# Designing a minibinder for MSS4

The target is the guanine nucleotide exchange factor MSS4.

Target sequence: MDDSKPTSSPEGPVDPSLVSEDGKNVKAVLCQRCGSKVLCPGMAVFAEKELFLPSMRKKTSIGQSDGTLDGDTLMAHWLVDDMYTFENVGFTKDVGKVKYLICADCEIGPIGWHCLDDKKSFYVALDRVNHE

Starting binder sequence: QPPPDYFIFVRGGRYWLFARGRYYLVTRDGRYLLARDENGRIAYIFEIIEDSQPPEVRFVWESEAAQ

The two are predicted to dock like this:
């Protein structure tokens, strides 16, 4: 099978060429697995927030846990204030006060995080997406 | 009646429903979300129980044509 993009890297320093002088994404944001567009250039603001995201898996498996959930605590995110800004995003059922964001085409995630109590904040983790 | 498996998502700045292998365009009508087929016929109705983004919804109705 042609796998055009390798696995995501561990979180490290943010490449400054990804963020414009206004703090916006310079490049399109894409699903790492299928390449579908999540955000067009210029549509999100870079934000640092400490968020735990479970390891990438199918939508139906997200939120299933017996208390030993693995994942990553990630700091670098694209912040969006309106869900209609996304080009191709689905949402999980609630996990406590959180909905996770997934690629709507391949249904793999989490690529992002949304707290139900903070209606205008949708976060997409830089380490869970590609930039082109 | 029991709800079908469904998936509500955003694509191209619009709200969509995928259920039983088909895509439906979703619009809001008051306290309801209405999923319509390509002919404009209502296939699914959901009641909005919490007006968040995305809304929390309760399945209300599925048409015979959608089944």
């Amino acid at each position: 099978m042609d796998d055009s993009k390798p696995t995501s890297s561990p979180e490290g320093p943010v490449d400054p060429s990804l963020v414009s002088e206004d703090g916006k994404n310079v490049k399109a944001v894409l699903c790492q697995r299928c390449g579908s567009k999540v955000l067009c250039p210029g549509m999100a603001v870079f934000a640092e927030k400490e968020l735990f995201l479970p390891s990438m898996r199918k939508k139906t498996s997200i939120g299933q846990s017996d208390g030993t959930l693995d994942g990553d605590t990630l700091m670098a995110h694209w912040l969006v204030d309106d869900m209609y800004t996304f080009e191709n995003v689905g949402f999980t059922k609630d996990v406590g006060k959180v909905k996770y964001l997934i690629c709507a085409d391949c249904e793999i995630g989490p690529i992002g995080w949304h707290c139900l109590d903070d209606k205008k904040s949708f976060y997409v983790a830089l380490d869970r997406v590609n930039h082109e | 009646q029991p709800p079908p498996d469904y998936f509500i998502f955003v694509r191209g700045g619009r709200y969509w429903l995928f259920a039983r292998g088909r895509y439906y365009l979703v619009t809001r009508d008051g306290r309801y979300l209405l999923a319509r087929d390509e002919n404009g016929r209502i296939a699914y109705i959901f009641e909005i129980i919490e007006d968040s983004q995305p809304p929390e919804v309760r399945f209300v109705w599925e048409s015979e044509a959608a089944q």

All structures and effects on binding described here come from computational prediction, not laboratory measurement.

## Design 1

Does mutating binder Phe7 to Ile and Arg11 to His give stronger or weaker predicted binding than the start?

Weaker, so the start remains the current lead. In the binder's first strand, Phe7 rests against target Lys59, Gly90, Ile102, Ala104 and Glu107, while Arg11 bonds with target Asn88 and Asp105. The mutant cannot be placed reliably, so its contacts offer no explanation.

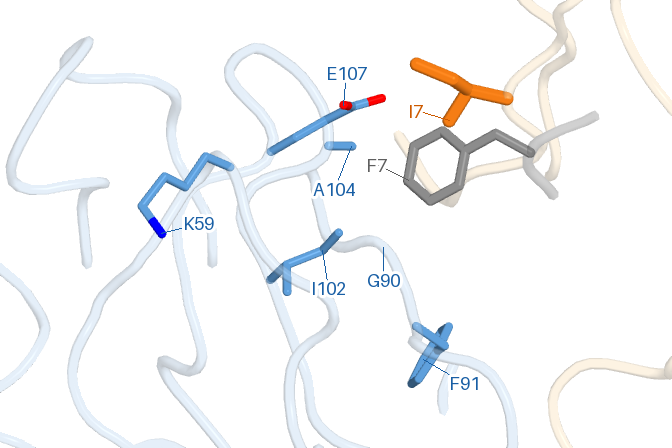
Phe7 to Ile, with the old side chain gray, the new one orange, and target residues including Lys59, Ile102 and Glu107 blue. The close-ups each come from a single predicted structure, whose polar contacts are dashed; the discussion ignores those that don't recur across predictions.

## Design 2

Is binder Tyr15 to Leu expected to outperform the current lead?

Yes, by a large margin, and Leu15 is carried forward. On the second strand, tyrosine touches target Met83 and Tyr84, whereas leucine touches only Met83. Binder Gly13 gains a backbone hydrogen bond to target Phe86, suggesting that the smaller hydrophobic side chain lets the neighboring loop settle.

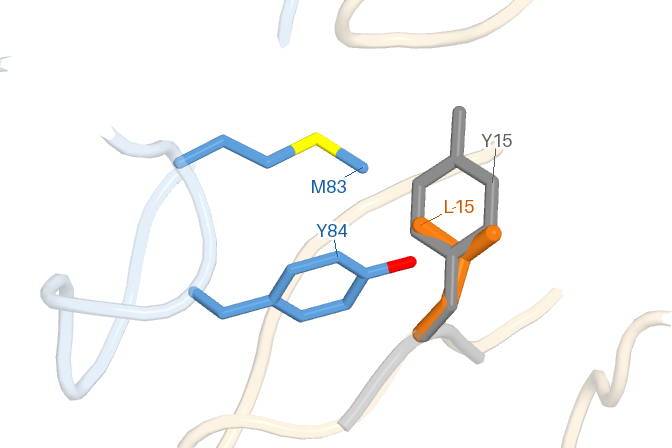
Tyr15 to Leu beside target Met83 and Tyr84.

## Design 3

Is binder Tyr23 to Arg predicted to be an improvement?

Yes, and Arg23 joins the current lead. Tyrosine at this third-strand position makes no lasting target contact, but arginine hydrogen-bonds to the backbone of target Ala104. Its positive charge may also suit the adjacent target Asp105.

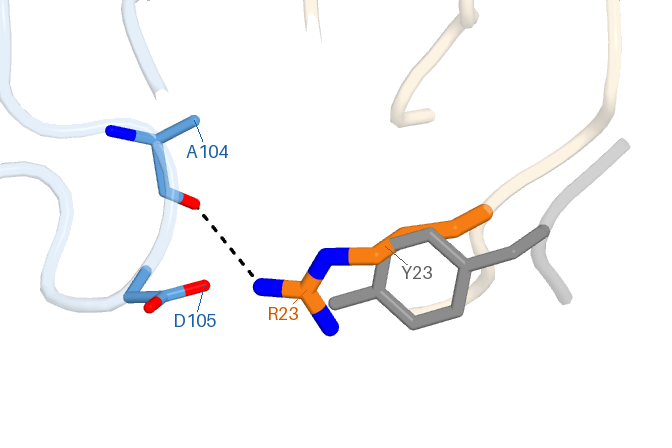
Tyr23 to Arg beside target Ala104 and Asp105.

## Design 4

Does binder Leu15 to Val strengthen or weaken modelled binding?

It weakens it, and Leu15 stays. Valine touches target Tyr84 instead of Met83, and binder Val10 loses its own contact with Tyr84. Valine is probably too short to reach the methionine.

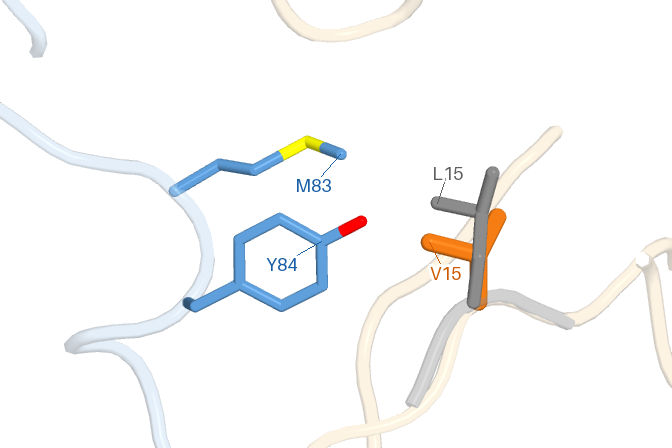
Leu15 to Val with target Met83 and Tyr84.

## Design 5

Does binder Phe7 to Asp outperform the current lead in the predictions?

No, it is on par, and Phe7 stays. Aspartate trades the ring's packing for a salt bridge to target Lys59, but sits near the negatively charged target Glu107. The gains and losses may cancel.

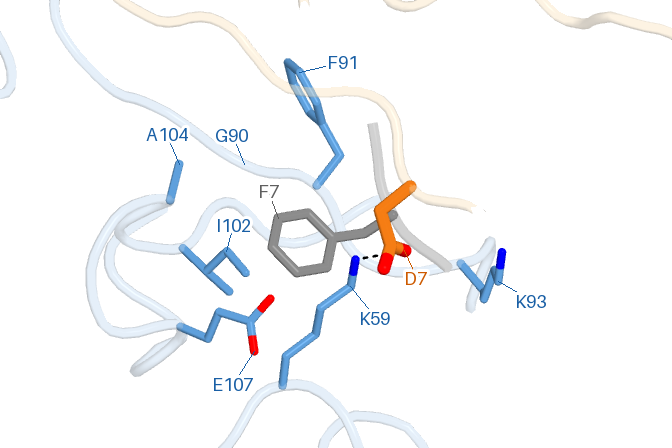
Phe7 to Asp near target Lys59 and Glu107.

## Design 6

Are binder Phe7 to Leu and Gly12 to Arg together a predicted improvement?

No, the result is roughly equal, and neither is kept. Leucine still touches target Gly90 and Ile102, exchanging Lys59 and Glu107 for Ala104. In the loop, binder Arg12 hydrogen-bonds to target Glu87 backbone to backbone, which does not require an arginine side chain.

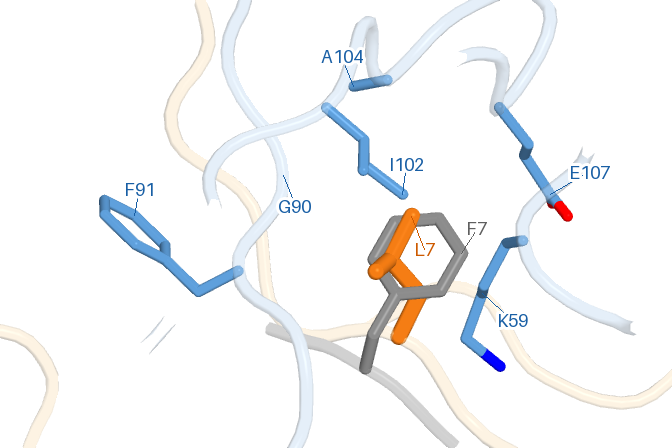
Phe7 to Leu near target Gly90, Ile102 and Ala104.

## Design 7

Is predicted binding stronger or weaker with binder Asp5 to Asn?

Weaker, so Asp5 stays. This loop aspartate only grazes target Lys93, and asparagine makes no persistent contact. Removing the charge may cost a longer-range attraction to the lysine. The backbone hydrogen bond between binder Ile8 and target Phe91 also disappears.

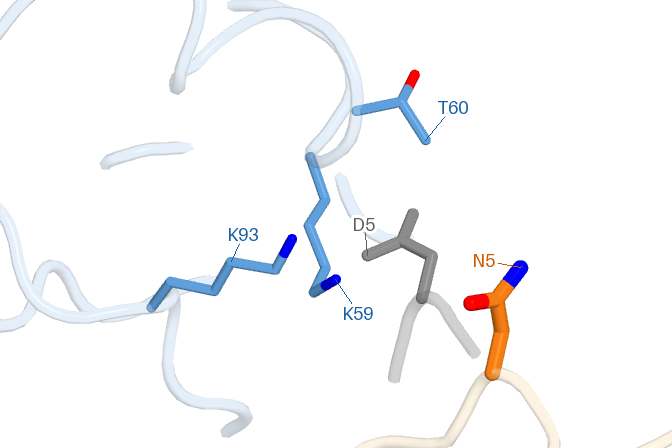
Asp5 to Asn with target Lys59, Thr60 and Lys93.

## Design 8

Is binder Phe9 to Asp expected to beat the current lead?

No, it underperforms and is dropped. Aspartate keeps this first-strand contact with target Ala104 and adds Gly90, but binder Phe7 loses much of its packing. A charge is probably unwelcome against this nonpolar spot.

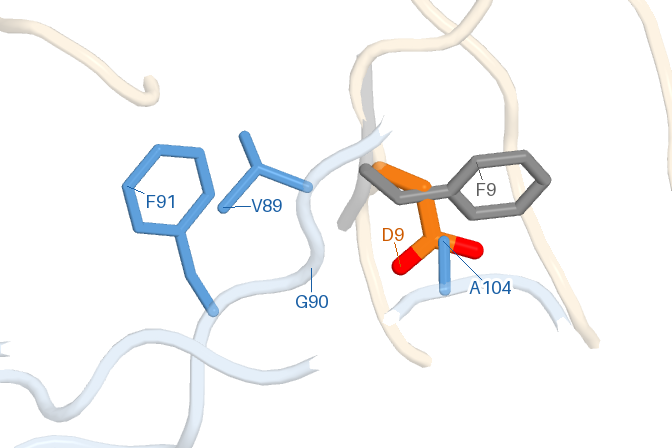
Phe9 to Asp near target Gly90 and Ala104.

## Design 9

Do binder Phe7 to Asn and Phe9 to Pro improve computed binding?

No, it is about level, and the current lead stands. Asn7 replaces packing with a hydrogen bond to target Glu107, while Pro9 still touches target Ala104. Neither aromatic ring appears essential in this combination.

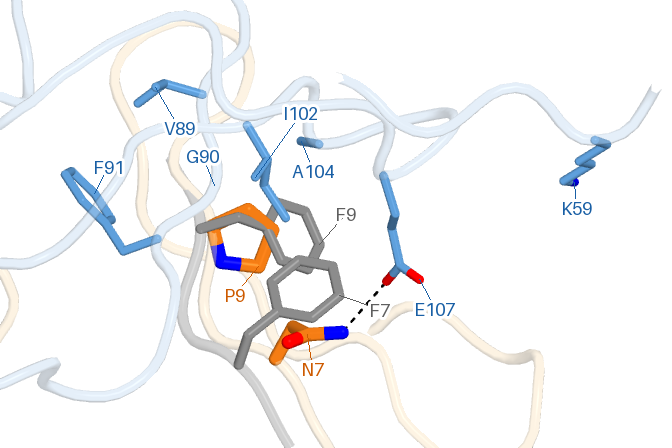
Phe7 to Asn and Phe9 to Pro near target Ala104 and Glu107.

## Design 10

Do binder Phe7 to Tyr and Gln53 to Tyr make predicted binding stronger or weaker?

Far weaker, and both are discarded. Tyr7 adds hydrogen bonds to target Glu107 and the Ala104 backbone. In the binder's loop, Tyr53 gives up glutamine's hydrogen bonds to target Asp82 and the Met83 backbone, lying against Lys119 and Phe122 instead. That loss may matter, but neither mutation is tested alone.

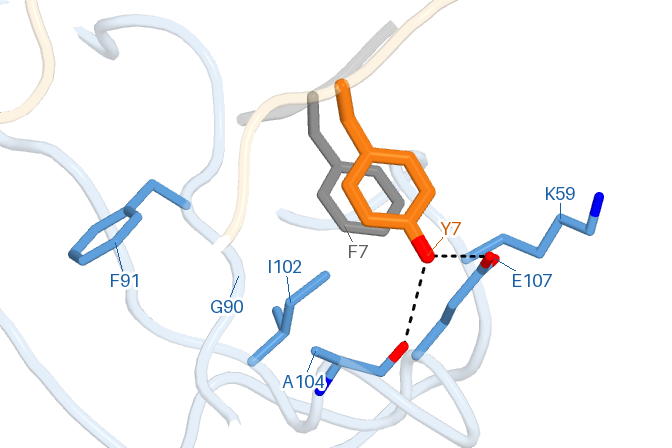
Phe7 to Tyr near target Ala104 and Glu107.

## Design 11

Are binder Gln53 to Glu and Pro54 to Ile predicted to outperform the current lead?

No, they fall short and are not kept. Glu53 puts a negative charge beside target Asp82, where glutamine offers a hydrogen bond. Ile54 retains proline's contacts with target Met83, Phe91 and Lys99 and adds Phe122. Repulsion is a plausible cause, though the pairing leaves that open.

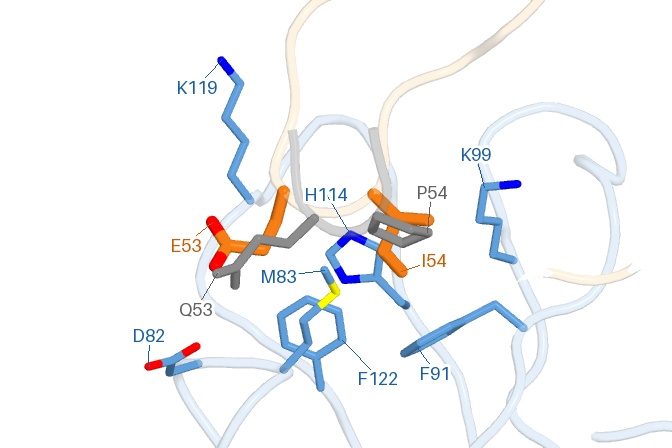
Gln53 to Glu and Pro54 to Ile near target Asp82, Met83 and Phe91.

## Design 12

Is binder Val10 to Met a predicted improvement?

No, it is a step backward, and Val10 stays. Methionine preserves this first-strand position's packing against target Met83 and Tyr84 and its backbone bond to Val89, and also reaches Phe91. However, binder Arg11 loses its hydrogen bond to target Asn88, so the extra length may disturb neighboring contacts.

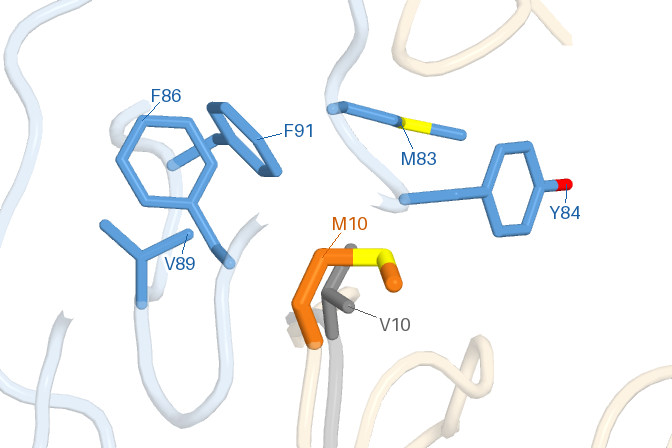
Val10 to Met among target Met83, Tyr84, Val89 and Phe91.

## Design 13

Does binder Val10 to Trp strengthen or weaken computed binding?

It weakens it greatly, and the current lead stands. No dependable bound structure emerges. Tryptophan is probably too bulky for the space valine occupies beside target Met83 and Tyr84.

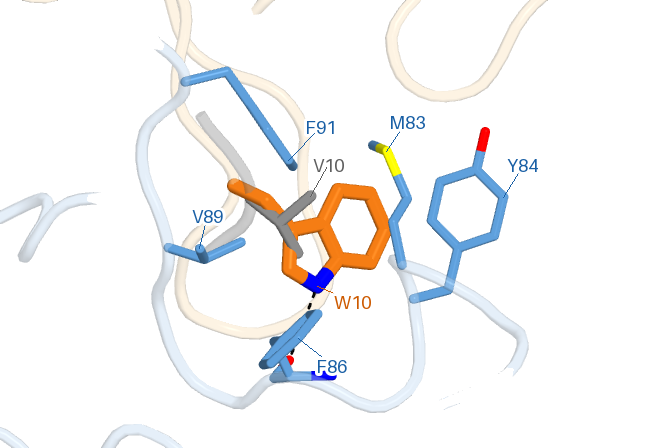
Val10 to Trp among target Met83, Tyr84 and Val89.

## Design 14

Are binder Gln53 to His and Pro54 to Met expected to surpass the current lead?

No, they perform comparably, and neither is adopted. Histidine hydrogen-bonds to target His114 instead of Asp82 and Met83, while methionine extends proline's packing to target Leu116 and Phe122. These new contacts may compensate for the lost ones.

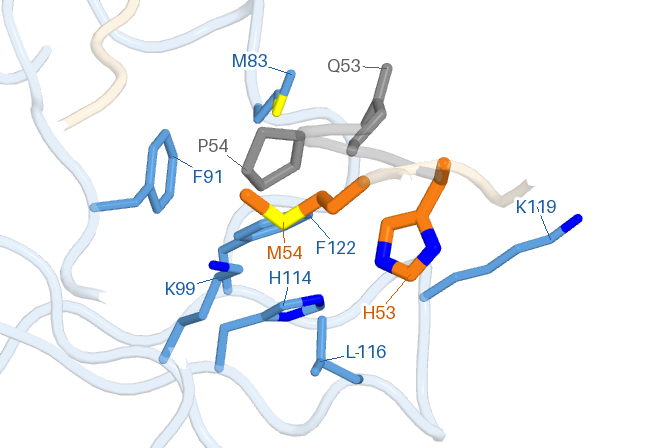
Gln53 to His and Pro54 to Met near target His114, Leu116 and Phe122.

## Design 15

Do binder Phe7 to Trp and Pro54 to Ile improve predicted binding?

No, they are a large step backward and are dropped. Trp7 adds a hydrogen bond to the backbone of target Phe91, but binder Ile8 loses its own. Binder positions 54 and 15 both lose contact with target Met83. The larger side chains may shift the binder, although their separate effects are unknown.

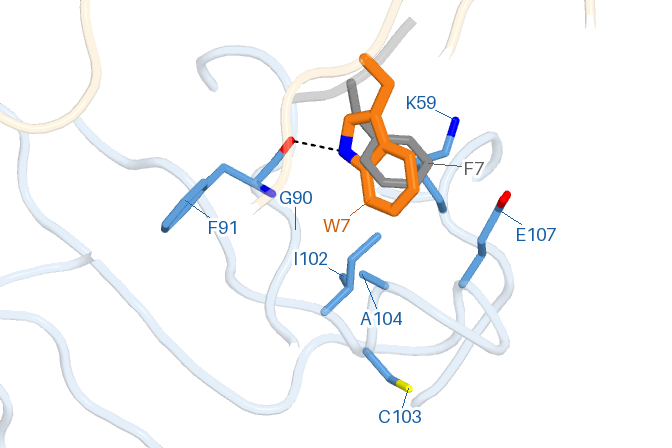
Phe7 to Trp near target Lys59, Phe91 and Glu107.

## Design 16

Is modelled binding stronger or weaker with binder Ile8 to Trp and Arg11 to Lys?

Stronger, and both first-strand mutations are kept. Trp8 preserves the backbone bond to target Phe91. Lys11 loses arginine's hydrogen bond to target Asn88 but keeps the salt bridge to Asp105, which binder Arg23 now also engages. That added pairing may outweigh reduced packing by binder Phe7, but neither mutation can be credited alone.

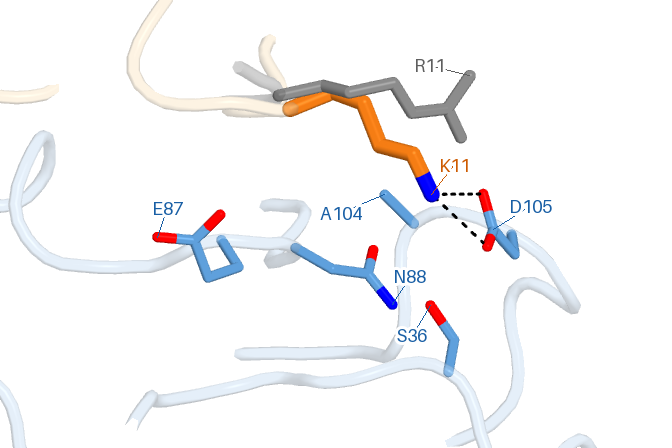
Arg11 to Lys near target Asn88 and Asp105.

## What MSS4 wants from a binder

Design 16 is the best overall, with far better predicted binding than the start. It carries Ile8 to Trp, Arg11 to Lys, Tyr15 to Leu and Tyr23 to Arg.

Final sequence: QPPPDYFWFVKGGRLWLFARGRRYLVTRDGRYLLARDENGRIAYIFEIIEDSQPPEVRFVWESEAAQ

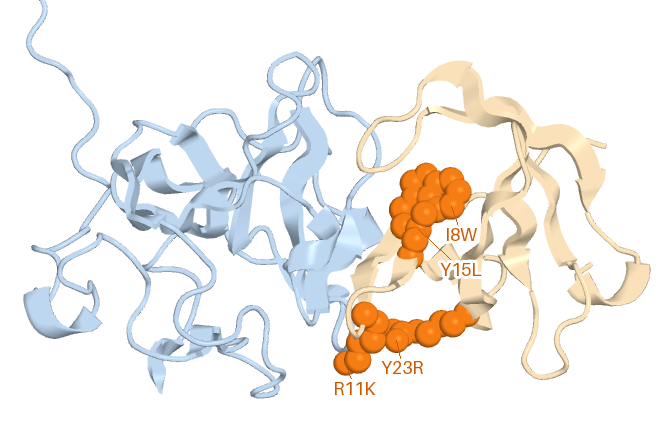
The final complex, with the target pale blue, the binder pale orange and side chains that differ from the start as orange spheres.

The predictions favor a binder whose backbone at positions 8, 10 and 12 pairs with target Phe91, Val89 and Glu87. Beside target Met83 and Tyr84, they prefer closely sized hydrophobic side chains: valine at binder position 10 and leucine at 15. Positive residues at binder positions 11 and 23 suit target Asp105. In the binder's loop, a neutral hydrogen-bonding residue such as Gln53 suits target Asp82, with Pro54 resting against target Phe91 and Lys99.

On the binder, the predictions disfavor extra bulk at 10, tyrosine or valine at 15, aspartate at 9 and asparagine in place of Asp5. Position 7 tolerates several smaller residues. Tyrosine or tryptophan there, glutamate or tyrosine at 53, and isoleucine at 54 all warrant caution, though that evidence comes only from paired mutations.